# Nanobody design against a ParE toxin

The target is the ParE toxin of the type II toxin-antitoxin system parDE from Algoriphagus, possibly just one domain of it.

Target sequence: MEFVWTYNASEEYIQILEYLEKKWSLRVANKFVQDVDEKLELLLTNYYTFQKVEEKKVQKFLINKHITLFYLVEGKKIVLLHFWNNSQDPNKLSL

Starting nanobody, numbered sequentially along the chain: QVQLQESGGGLVQPGGSLRLSCAASGTGRTLYYMGWYRQAPGKERELVASILGKTFIKYAESVEGRFTISRDNVKNTLYLQMNSLKPEDTAMYYCRDIGYDSWGQGTQVTVSS

Backbone model:
Amino acid sequence: MEFVWTYNASEEYIQILEYLEKKWSLRVANKFVQDVDEKLELLLTNYYTFQKVEEKKVQKFLINKHITLFYLVEGKKIVLLHFWNNSQDPNKLSL
Amino acid sequence: QVQLQESGGGLVQPGGSLRLSCAASGTGRTLYYMGWYRQAPGKERELVASILGKTFIKYAESVEGRFTISRDNVKNTLYLQMNSLKPEDTAMYYCRDIGYDSWGQGTQVTVSS
Repeated sequence: MEFVWTYNASEEYIQILEYLEKKWSLRVANKFVQDVDEKLELLLTNYYTFQKVEEKKVQKFLINKHITLFYLVEGKKIVLLHFWNNSQDPNKLSL
Repeated sequence: QVQLQESGGGLVQPGGSLRLSCAASGTGRTLYYMGWYRQAPGKERELVASILGKTFIKYAESVEGRFTISRDNVKNTLYLQMNSLKPEDTAMYYCRDIGYDSWGQGTQVTVSS
């Protein structure tokens, strides 16, 4: 099981980190990196523990109170689609 | 004050391998965004590989498939495994803490017959 970072997810991840660093601090940005790593590890643990996976269906996972990860599972890949700011207009989300 | 110290450079024949290490000291925190850069004579310094957290890794196209970046957060050490080395890989290699914009002193890699 491996993570695949789409172009959109990669760009959004970097943009969030740049915003957090500039607006707040490197410590806040580092905390977000830790949150993402922990949640991605949880996704792997849930996959190996339960082995029940909805193939090719977009799913969401709360990273923290501000950011939601959108992803799907395809075979042995967890494809990261978007890091979404929860305060944005949900009608602007393109899945 | 974060201090970065590269090691593992040297002279190697084409097709050979080297493993670079970058030890970080002067901080107790994990350095979340790290990278390797290189500079050949007369050229600009270029990104070779970066790692953000545990899972977000990028490589320069010229090294993809041959080089592997990794980290050991317990030892606070960044690695670059360089395989199938080519003369074009000859450069001074620098470790960088991208988050804090700190650089190491560099370690020379020379690939020559």

Every structure and every verdict on binding here comes from a prediction, and none from a measurement.

## Round 1

What happens when F56L replaces an aromatic ring in the binder's CDR2?

The mutation is computed to be favorable. F56 lies against the target's W5, S10, Y13 and I14, and leucine keeps all but I14. Since the design improves despite that loss, a smaller, flexible hydrophobic side chain probably fits this patch more comfortably. F56L is carried forward.

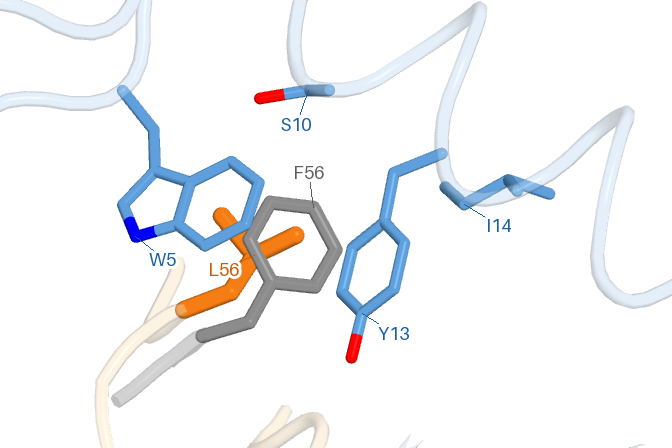
F56L beside target W5, S10, Y13 and I14, with the old side chain gray, the new one orange and target residues blue. The close-ups each come from a single predicted structure, whose polar contacts are dashed; a bond that most other predictions lack is treated as absent in the text.

## Round 2

How does the design respond to T55A, next door in CDR2?

This change is computed to be strongly unfavorable. In the incumbent, T55 rests against the target's F3 and hydrogen-bonds to W5, both strand residues. With alanine, the binder cannot be placed reliably. Losing the hydroxyl and some bulk plausibly removes an anchor, so T55 stays.

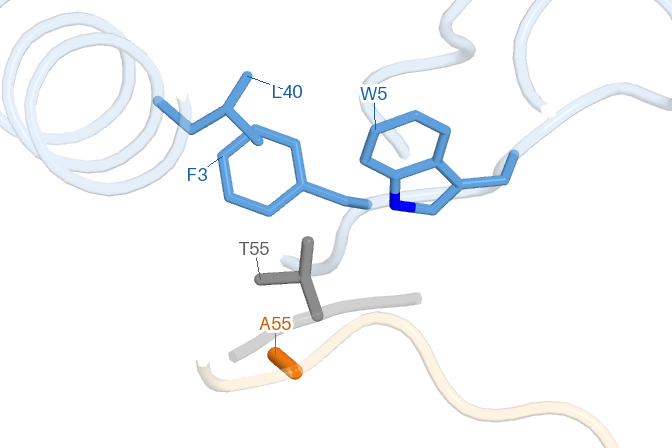
T55A laid onto the earlier design's pose, with target F3, W5 and L40.

## Round 3

What does Y100R do in CDR3?

It is computed to be favorable and joins the incumbent. Y100 touches only the target's L26. Arginine's long side chain preserves that contact and adds a salt bridge to target E21, a likely source of the gain. Elsewhere, binder L56 loses target Y13, while binder R29 settles against target L26 and R27, bringing like charges close together.

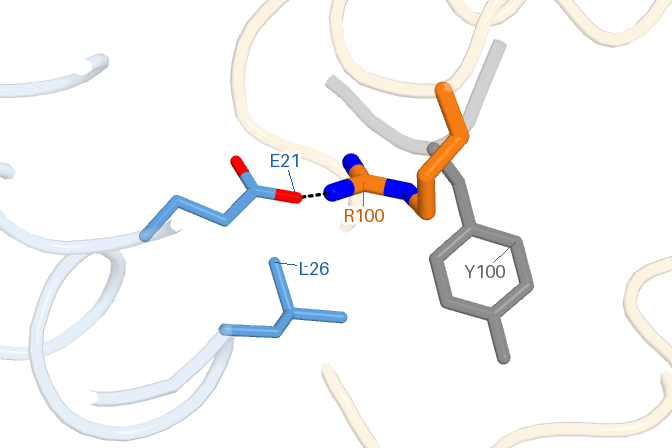
Y100R with target E21 and L26.

## Round 4

How does Y32L, in CDR1, compare with the incumbent?

The computed effect is strongly unfavorable, and Y32 is retained. At this stage the tyrosine spans the target's L17, L26, A29 and V33 and hydrogen-bonds to E21. Leucine is shorter, has no hydroxyl, and reaches only target N30 and V33.

The binder also moves: its T30 loses a backbone hydrogen bond to target N30, and its L52 leaves target I14. Even relief of the charge clash between binder R29 and target R27 does not compensate, suggesting that the tyrosine braces this arrangement.

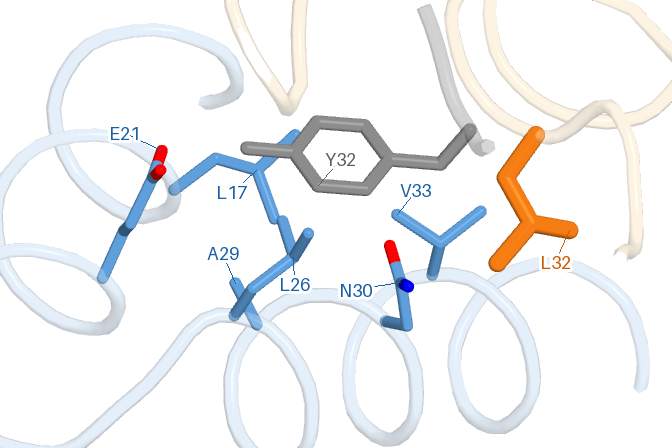
Y32L with target L17, E21, L26, A29, N30 and V33.

## Round 5

What follows from K54H in CDR2?

Histidine here is computed to be highly unfavorable, so the lysine remains. K54 lies along the target's D37 and makes a backbone hydrogen bond with it, whereas the variant has no dependable placement. Histidine could in principle make the same backbone bond, so the cause may be its stiffer shape or the loss of positive charge near an acidic residue.

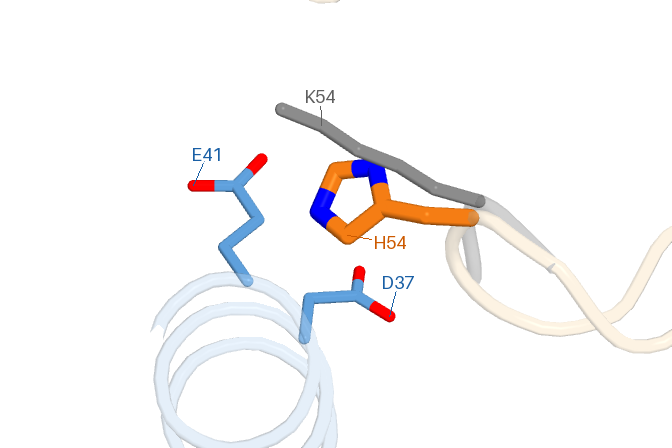
K54H laid onto the earlier design's pose, with target D37 and E41.

## Round 6

What is the joint effect of R29S in CDR1 and G99L in CDR3?

Together they are computed to be favorable, and both enter the incumbent. Serine makes no lasting contact, giving up target L26 but ending the like-charge encounter with target R27. G99 only grazes target E21, whereas leucine covers the hydrophobic L17 and L26. Less repulsion and more buried nonpolar surface could each help, and the pair does not separate them.

Binder Y32 also changes partners, leaving target L17 and E21 to lie against Q34 and hydrogen-bond with it. Binder L52 gains target V33, and binder T30 loses its backbone bond to target N30.

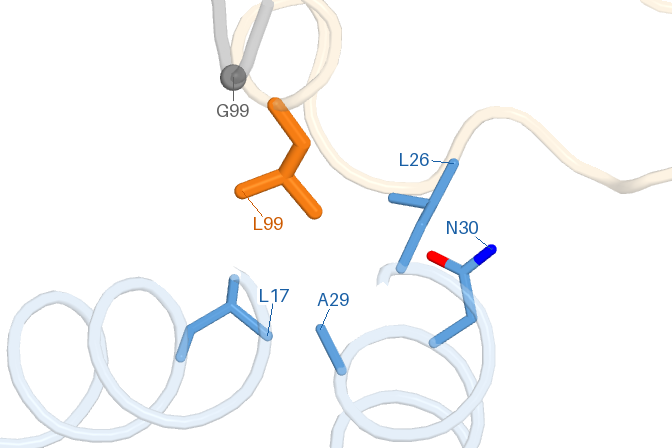
G99L with target L17, L26, A29 and N30.

## Round 7

How do Y33L in CDR1 and L52W in CDR2 fare as a pair?

They are computed to be strongly unfavorable, and neither is kept. Binder residue 33 moves from target I14 to L17 and V33, while the tryptophan takes up I14, keeps L17 and loses Y13 and V33. Binder L56 gains target I14, but T55 loses its backbone hydrogen bond to target W5 and L99 leaves target L17. Redistributing the bulk seems to disturb the neighbors, though either mutation could be responsible.

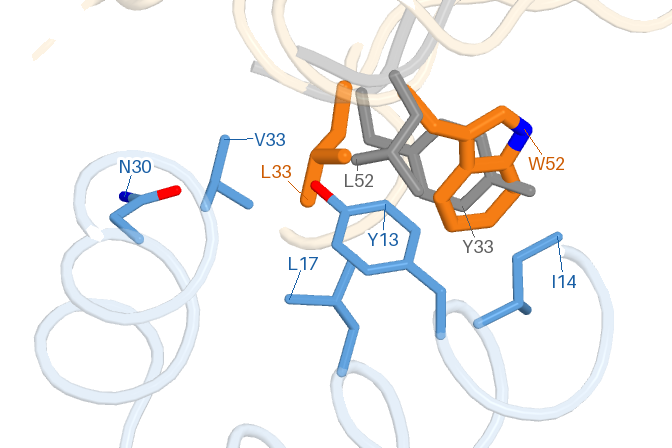
L52W and Y33L with target Y13, I14, L17, N30 and V33.

## Round 8

What comes of combining Y33F with L56F?

The computed outcome is strongly unfavorable, leaving the incumbent unchanged. Y33 ordinarily touches the target's I14, and L56 its W5, S10 and Y13, but the variant yields no trustworthy complex. Round 1 makes the phenylalanine at 56 a suspect, although removing the hydroxyl from Y33 may also matter.

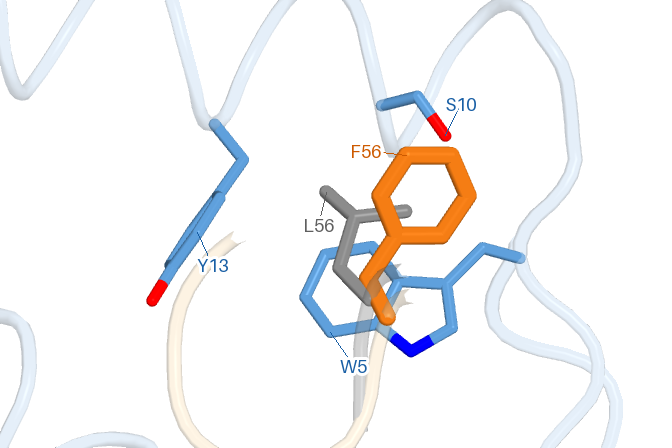
L56F with target W5, S10 and Y13.

## Round 9

What does Y32L do in the current incumbent, accompanied by K58R in CDR2?

The pair is computed to be about neutral and is not adopted. L32 gives up target Q34 and its hydrogen bond, keeps N30 and V33, and adds L26 and A29. R58 trades lysine's salt bridge with target E11 for hydrogen bonds to S10 and the W5 backbone. Binder L52 loses target V33, and binder L99 exchanges target L26 for E18.

Why the contrast with round 4? Perhaps Y32 matters less now that L99 is present and the bond to target E21 is gone, although K58R could be masking a cost.

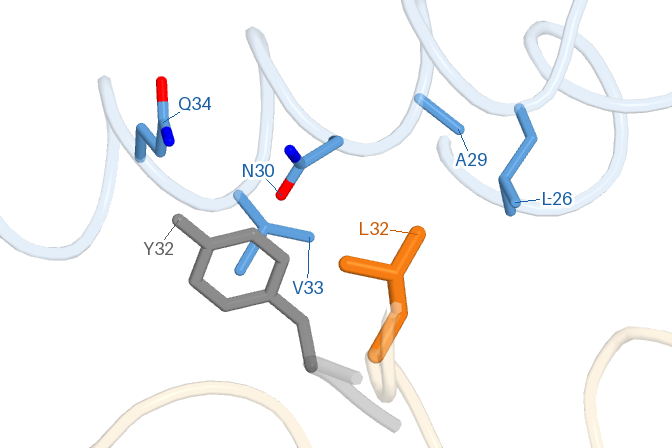
Y32L with target L26, A29, N30, V33 and Q34.

## Round 10

How do the conservative substitutions L56V and R100K perform together?

Their combination is computed to be highly unfavorable and is dropped. The shorter valine holds on to target W5 and Y13 but loses S10, and binder K58 loses its salt bridge to target E11. K100 keeps target L26 and forms a salt bridge to E21, which R100 no longer makes in the incumbent. That bridge is not enough, perhaps because CDR2 fits less well, but neither mutation is isolated.

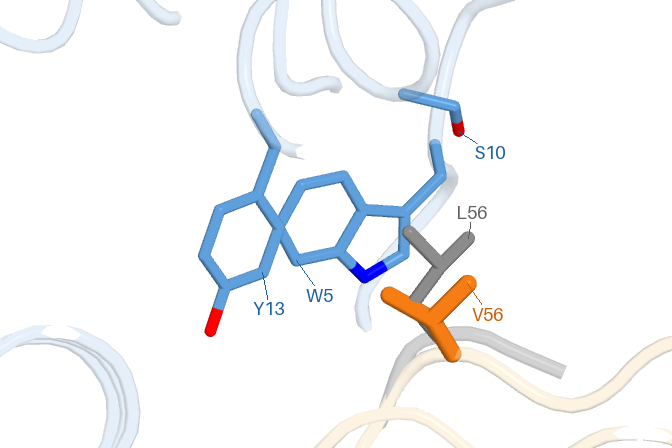
L56V with target W5, S10 and Y13.

## Round 11

What happens with T55I, which puts a larger, nonpolar side chain at this CDR2 position?

It is computed to be unfavorable, and threonine stays. Isoleucine keeps target F3 and adds D37, L40 and E41, but forfeits the backbone and side-chain hydrogen bonds to W5. As the binder repositions, its Y32 leaves target Q34 and its L56 leaves target S10, while new CDR1 contacts form with target L17, L26 and N30. Taken with T55A, this suggests that extra bulk only partly substitutes for threonine's hydrogen bonding.

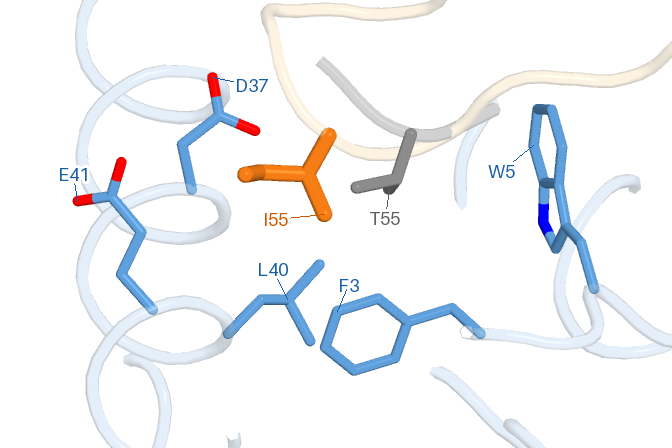
T55I with target F3, W5, D37, L40 and E41.

## Round 12

What is the effect of L56A on its own?

Alanine is computed to be strongly unfavorable, so L56 is retained. The contacts with target W5, S10 and Y13 disappear, and the binder docks in another way, with no persistent partner for A56. A methyl group is probably too small to fill the patch. Alongside round 1, this points to a preference for intermediate size.

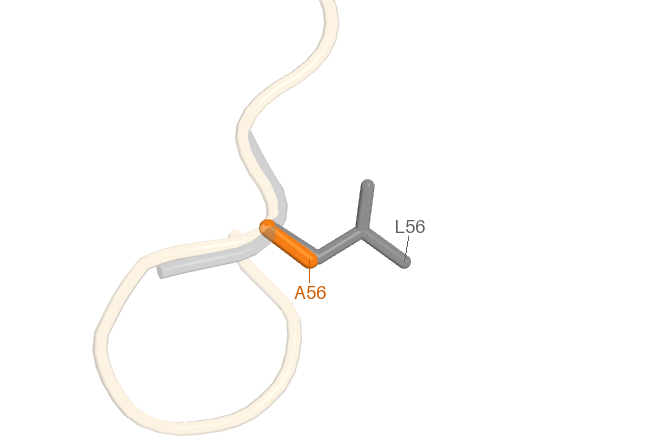
L56A with the old binder laid onto the new pose, where no target residue is near enough to be drawn.

## Round 13

How does the interface respond to Y33V with L56R?

The result is computed to be very unfavorable, and the incumbent stands. V33 of the binder loses target I14 and only brushes L26. R56 abandons target W5, S10 and Y13 for a salt bridge with E21, in a different binding arrangement. A charge probably suits the largely aromatic patch poorly, though the smaller residue at 33 may share responsibility.

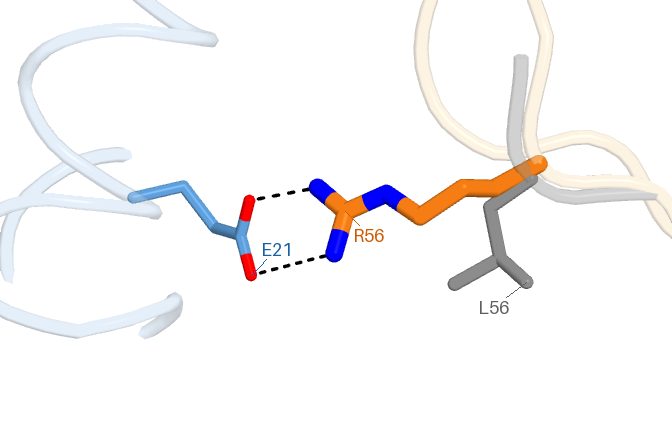
L56R and target E21, with the old binder laid onto the new pose.

## Round 14

What does Y32D, a negative charge in CDR1, do?

It is computed to be strongly unfavorable and is discarded. Y32 covers the target's N30, V33 and Q34, but with aspartate the prediction settles on no credible arrangement. A short, charged side chain is probably costly to bury against the nonpolar V33.

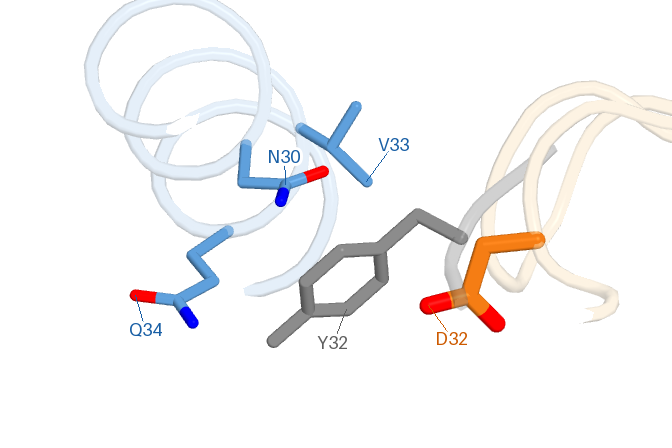
Y32D with target N30, V33 and Q34.

## Round 15

How do Y33N and L56I fare together?

The computed effect is highly unfavorable, and neither is taken up. No reliable placement emerges to show what becomes of the contacts from binder Y33 to target I14, or from binder L56 to target W5, S10 and Y13. Asparagine removes an aromatic surface, and isoleucine branches closer to the backbone than leucine. Either could spoil the fit.

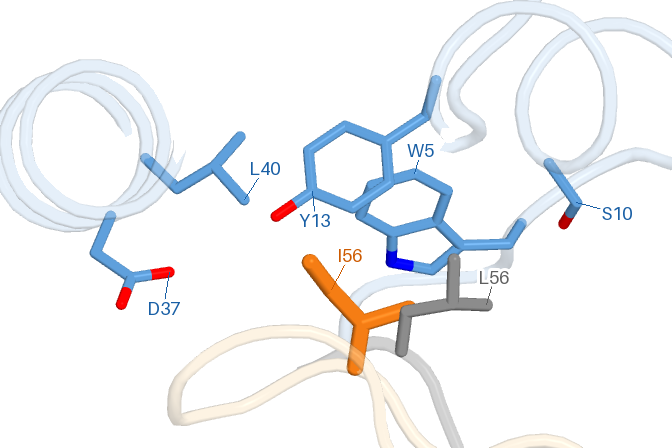
L56I with target W5, S10, Y13, D37 and L40.

## Round 16

What changes with Y32T?

The mutation is computed to be essentially neutral, so the incumbent keeps Y32. Threonine loses target Q34 but still touches V33, and hydrogen-bonds to N30 instead. This exchange appears to be even. With the results for leucine and aspartate, it suggests that position 32 now accepts different uncharged side chains that can meet target V33.

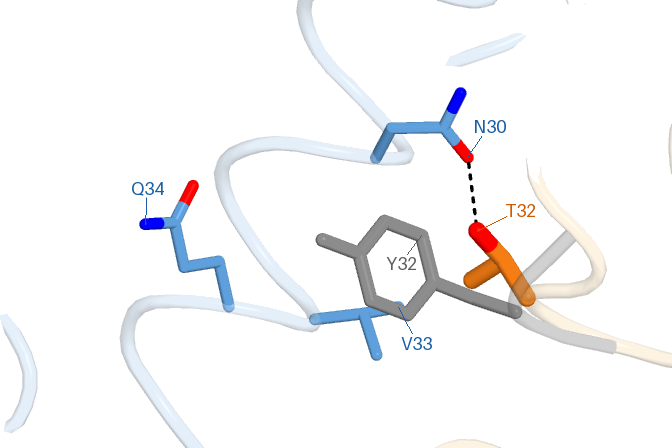
Y32T with target N30, V33 and Q34.

## Round 17

What does K58R do by itself?

It is computed to make little difference and is not carried forward. Arginine forms the same salt bridge with target E11 as lysine, so either positive residue seems to serve. This also makes it less likely that K58R hides a large penalty from Y32L in round 9.

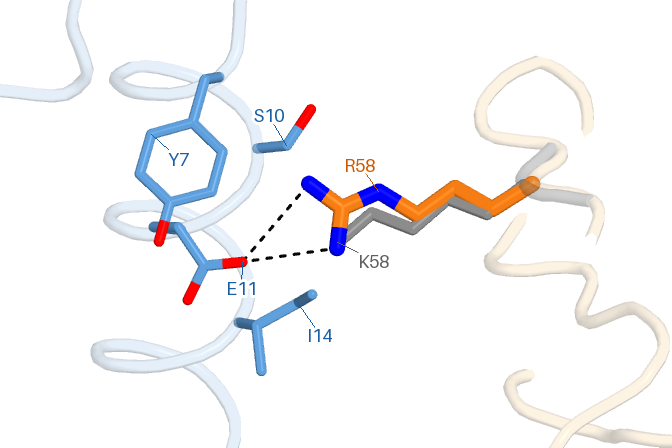
K58R with target Y7, S10, E11 and I14.

## Round 18

What results from T55V and L56V, side by side in CDR2?

Jointly they are computed to be strongly unfavorable, and both are rejected. Valine resembles threonine in shape but lacks its hydroxyl. V55 loses target F3 and the hydrogen bonds to W5, merely skimming D37 and L40, while V56 retains only W5.

The binder slides, so its Y32 exchanges target Q34 for L17 and its K54 no longer lies against target D37. The losses fit the earlier rounds at both positions, but their shares cannot be separated.

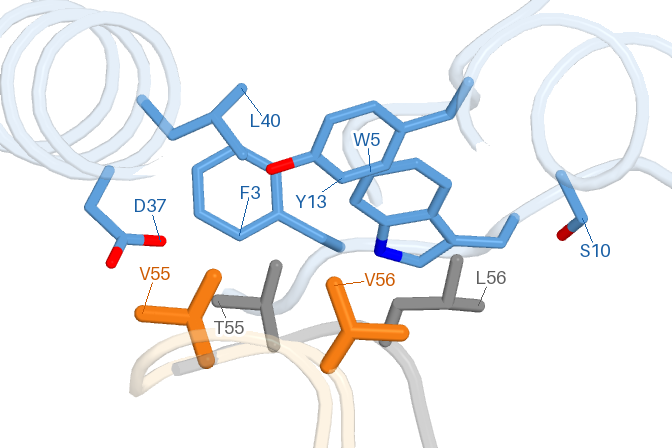
T55V and L56V with target F3, W5, S10, Y13, D37 and L40.

## The resulting design

The best design is the incumbent from round 6, carrying R29S, F56L, G99L and Y100R. It is computed to be far more favorable than the start, and its interface is predicted with confidence.

Final sequence: QVQLQESGGGLVQPGGSLRLSCAASGTGSTLYYMGWYRQAPGKERELVASILGKTLIKYAESVEGRFTISRDNVKNTLYLQMNSLKPEDTAMYYCRDILRDSWGQGTQVTVSS

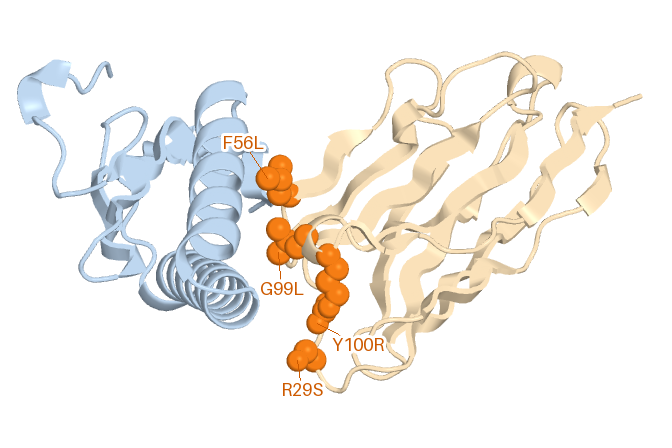
The whole final complex, with the target pale blue, the binder pale orange and side chains that differ from the start as orange spheres.

## What this target wants from a binder

The predictions favor a closely fitted CDR2. Binder position 55 prefers threonine, which touches target F3 and hydrogen-bonds to W5. Position 56 prefers leucine, a medium-sized hydrophobic residue, against target W5, S10 and Y13. Lysine at 54 lies along target D37, and either lysine or arginine at 58 can pair with target E11.

Along the target's helices, the predictions favor nonpolar cover: binder Y33 on I14, L52 on Y13, L17 and V33, and L99 on L17 and L26. These choices are less certain, because none is tested alone. Arginine is preferred to tyrosine at binder position 100, beside target L26, though its bridge to E21 does not persist. Once S29 and L99 are present, position 32 accepts tyrosine, threonine and apparently leucine against target V33.

The predictions argue against nonpolar replacements for T55, alanine or phenylalanine at 56, histidine at 54 and aspartate at 32. A positive binder residue close to target R27 may also be worth avoiding. Finally, they give no support to buying a new salt bridge or extra packing at the cost of CDR2's hold around the target's W5.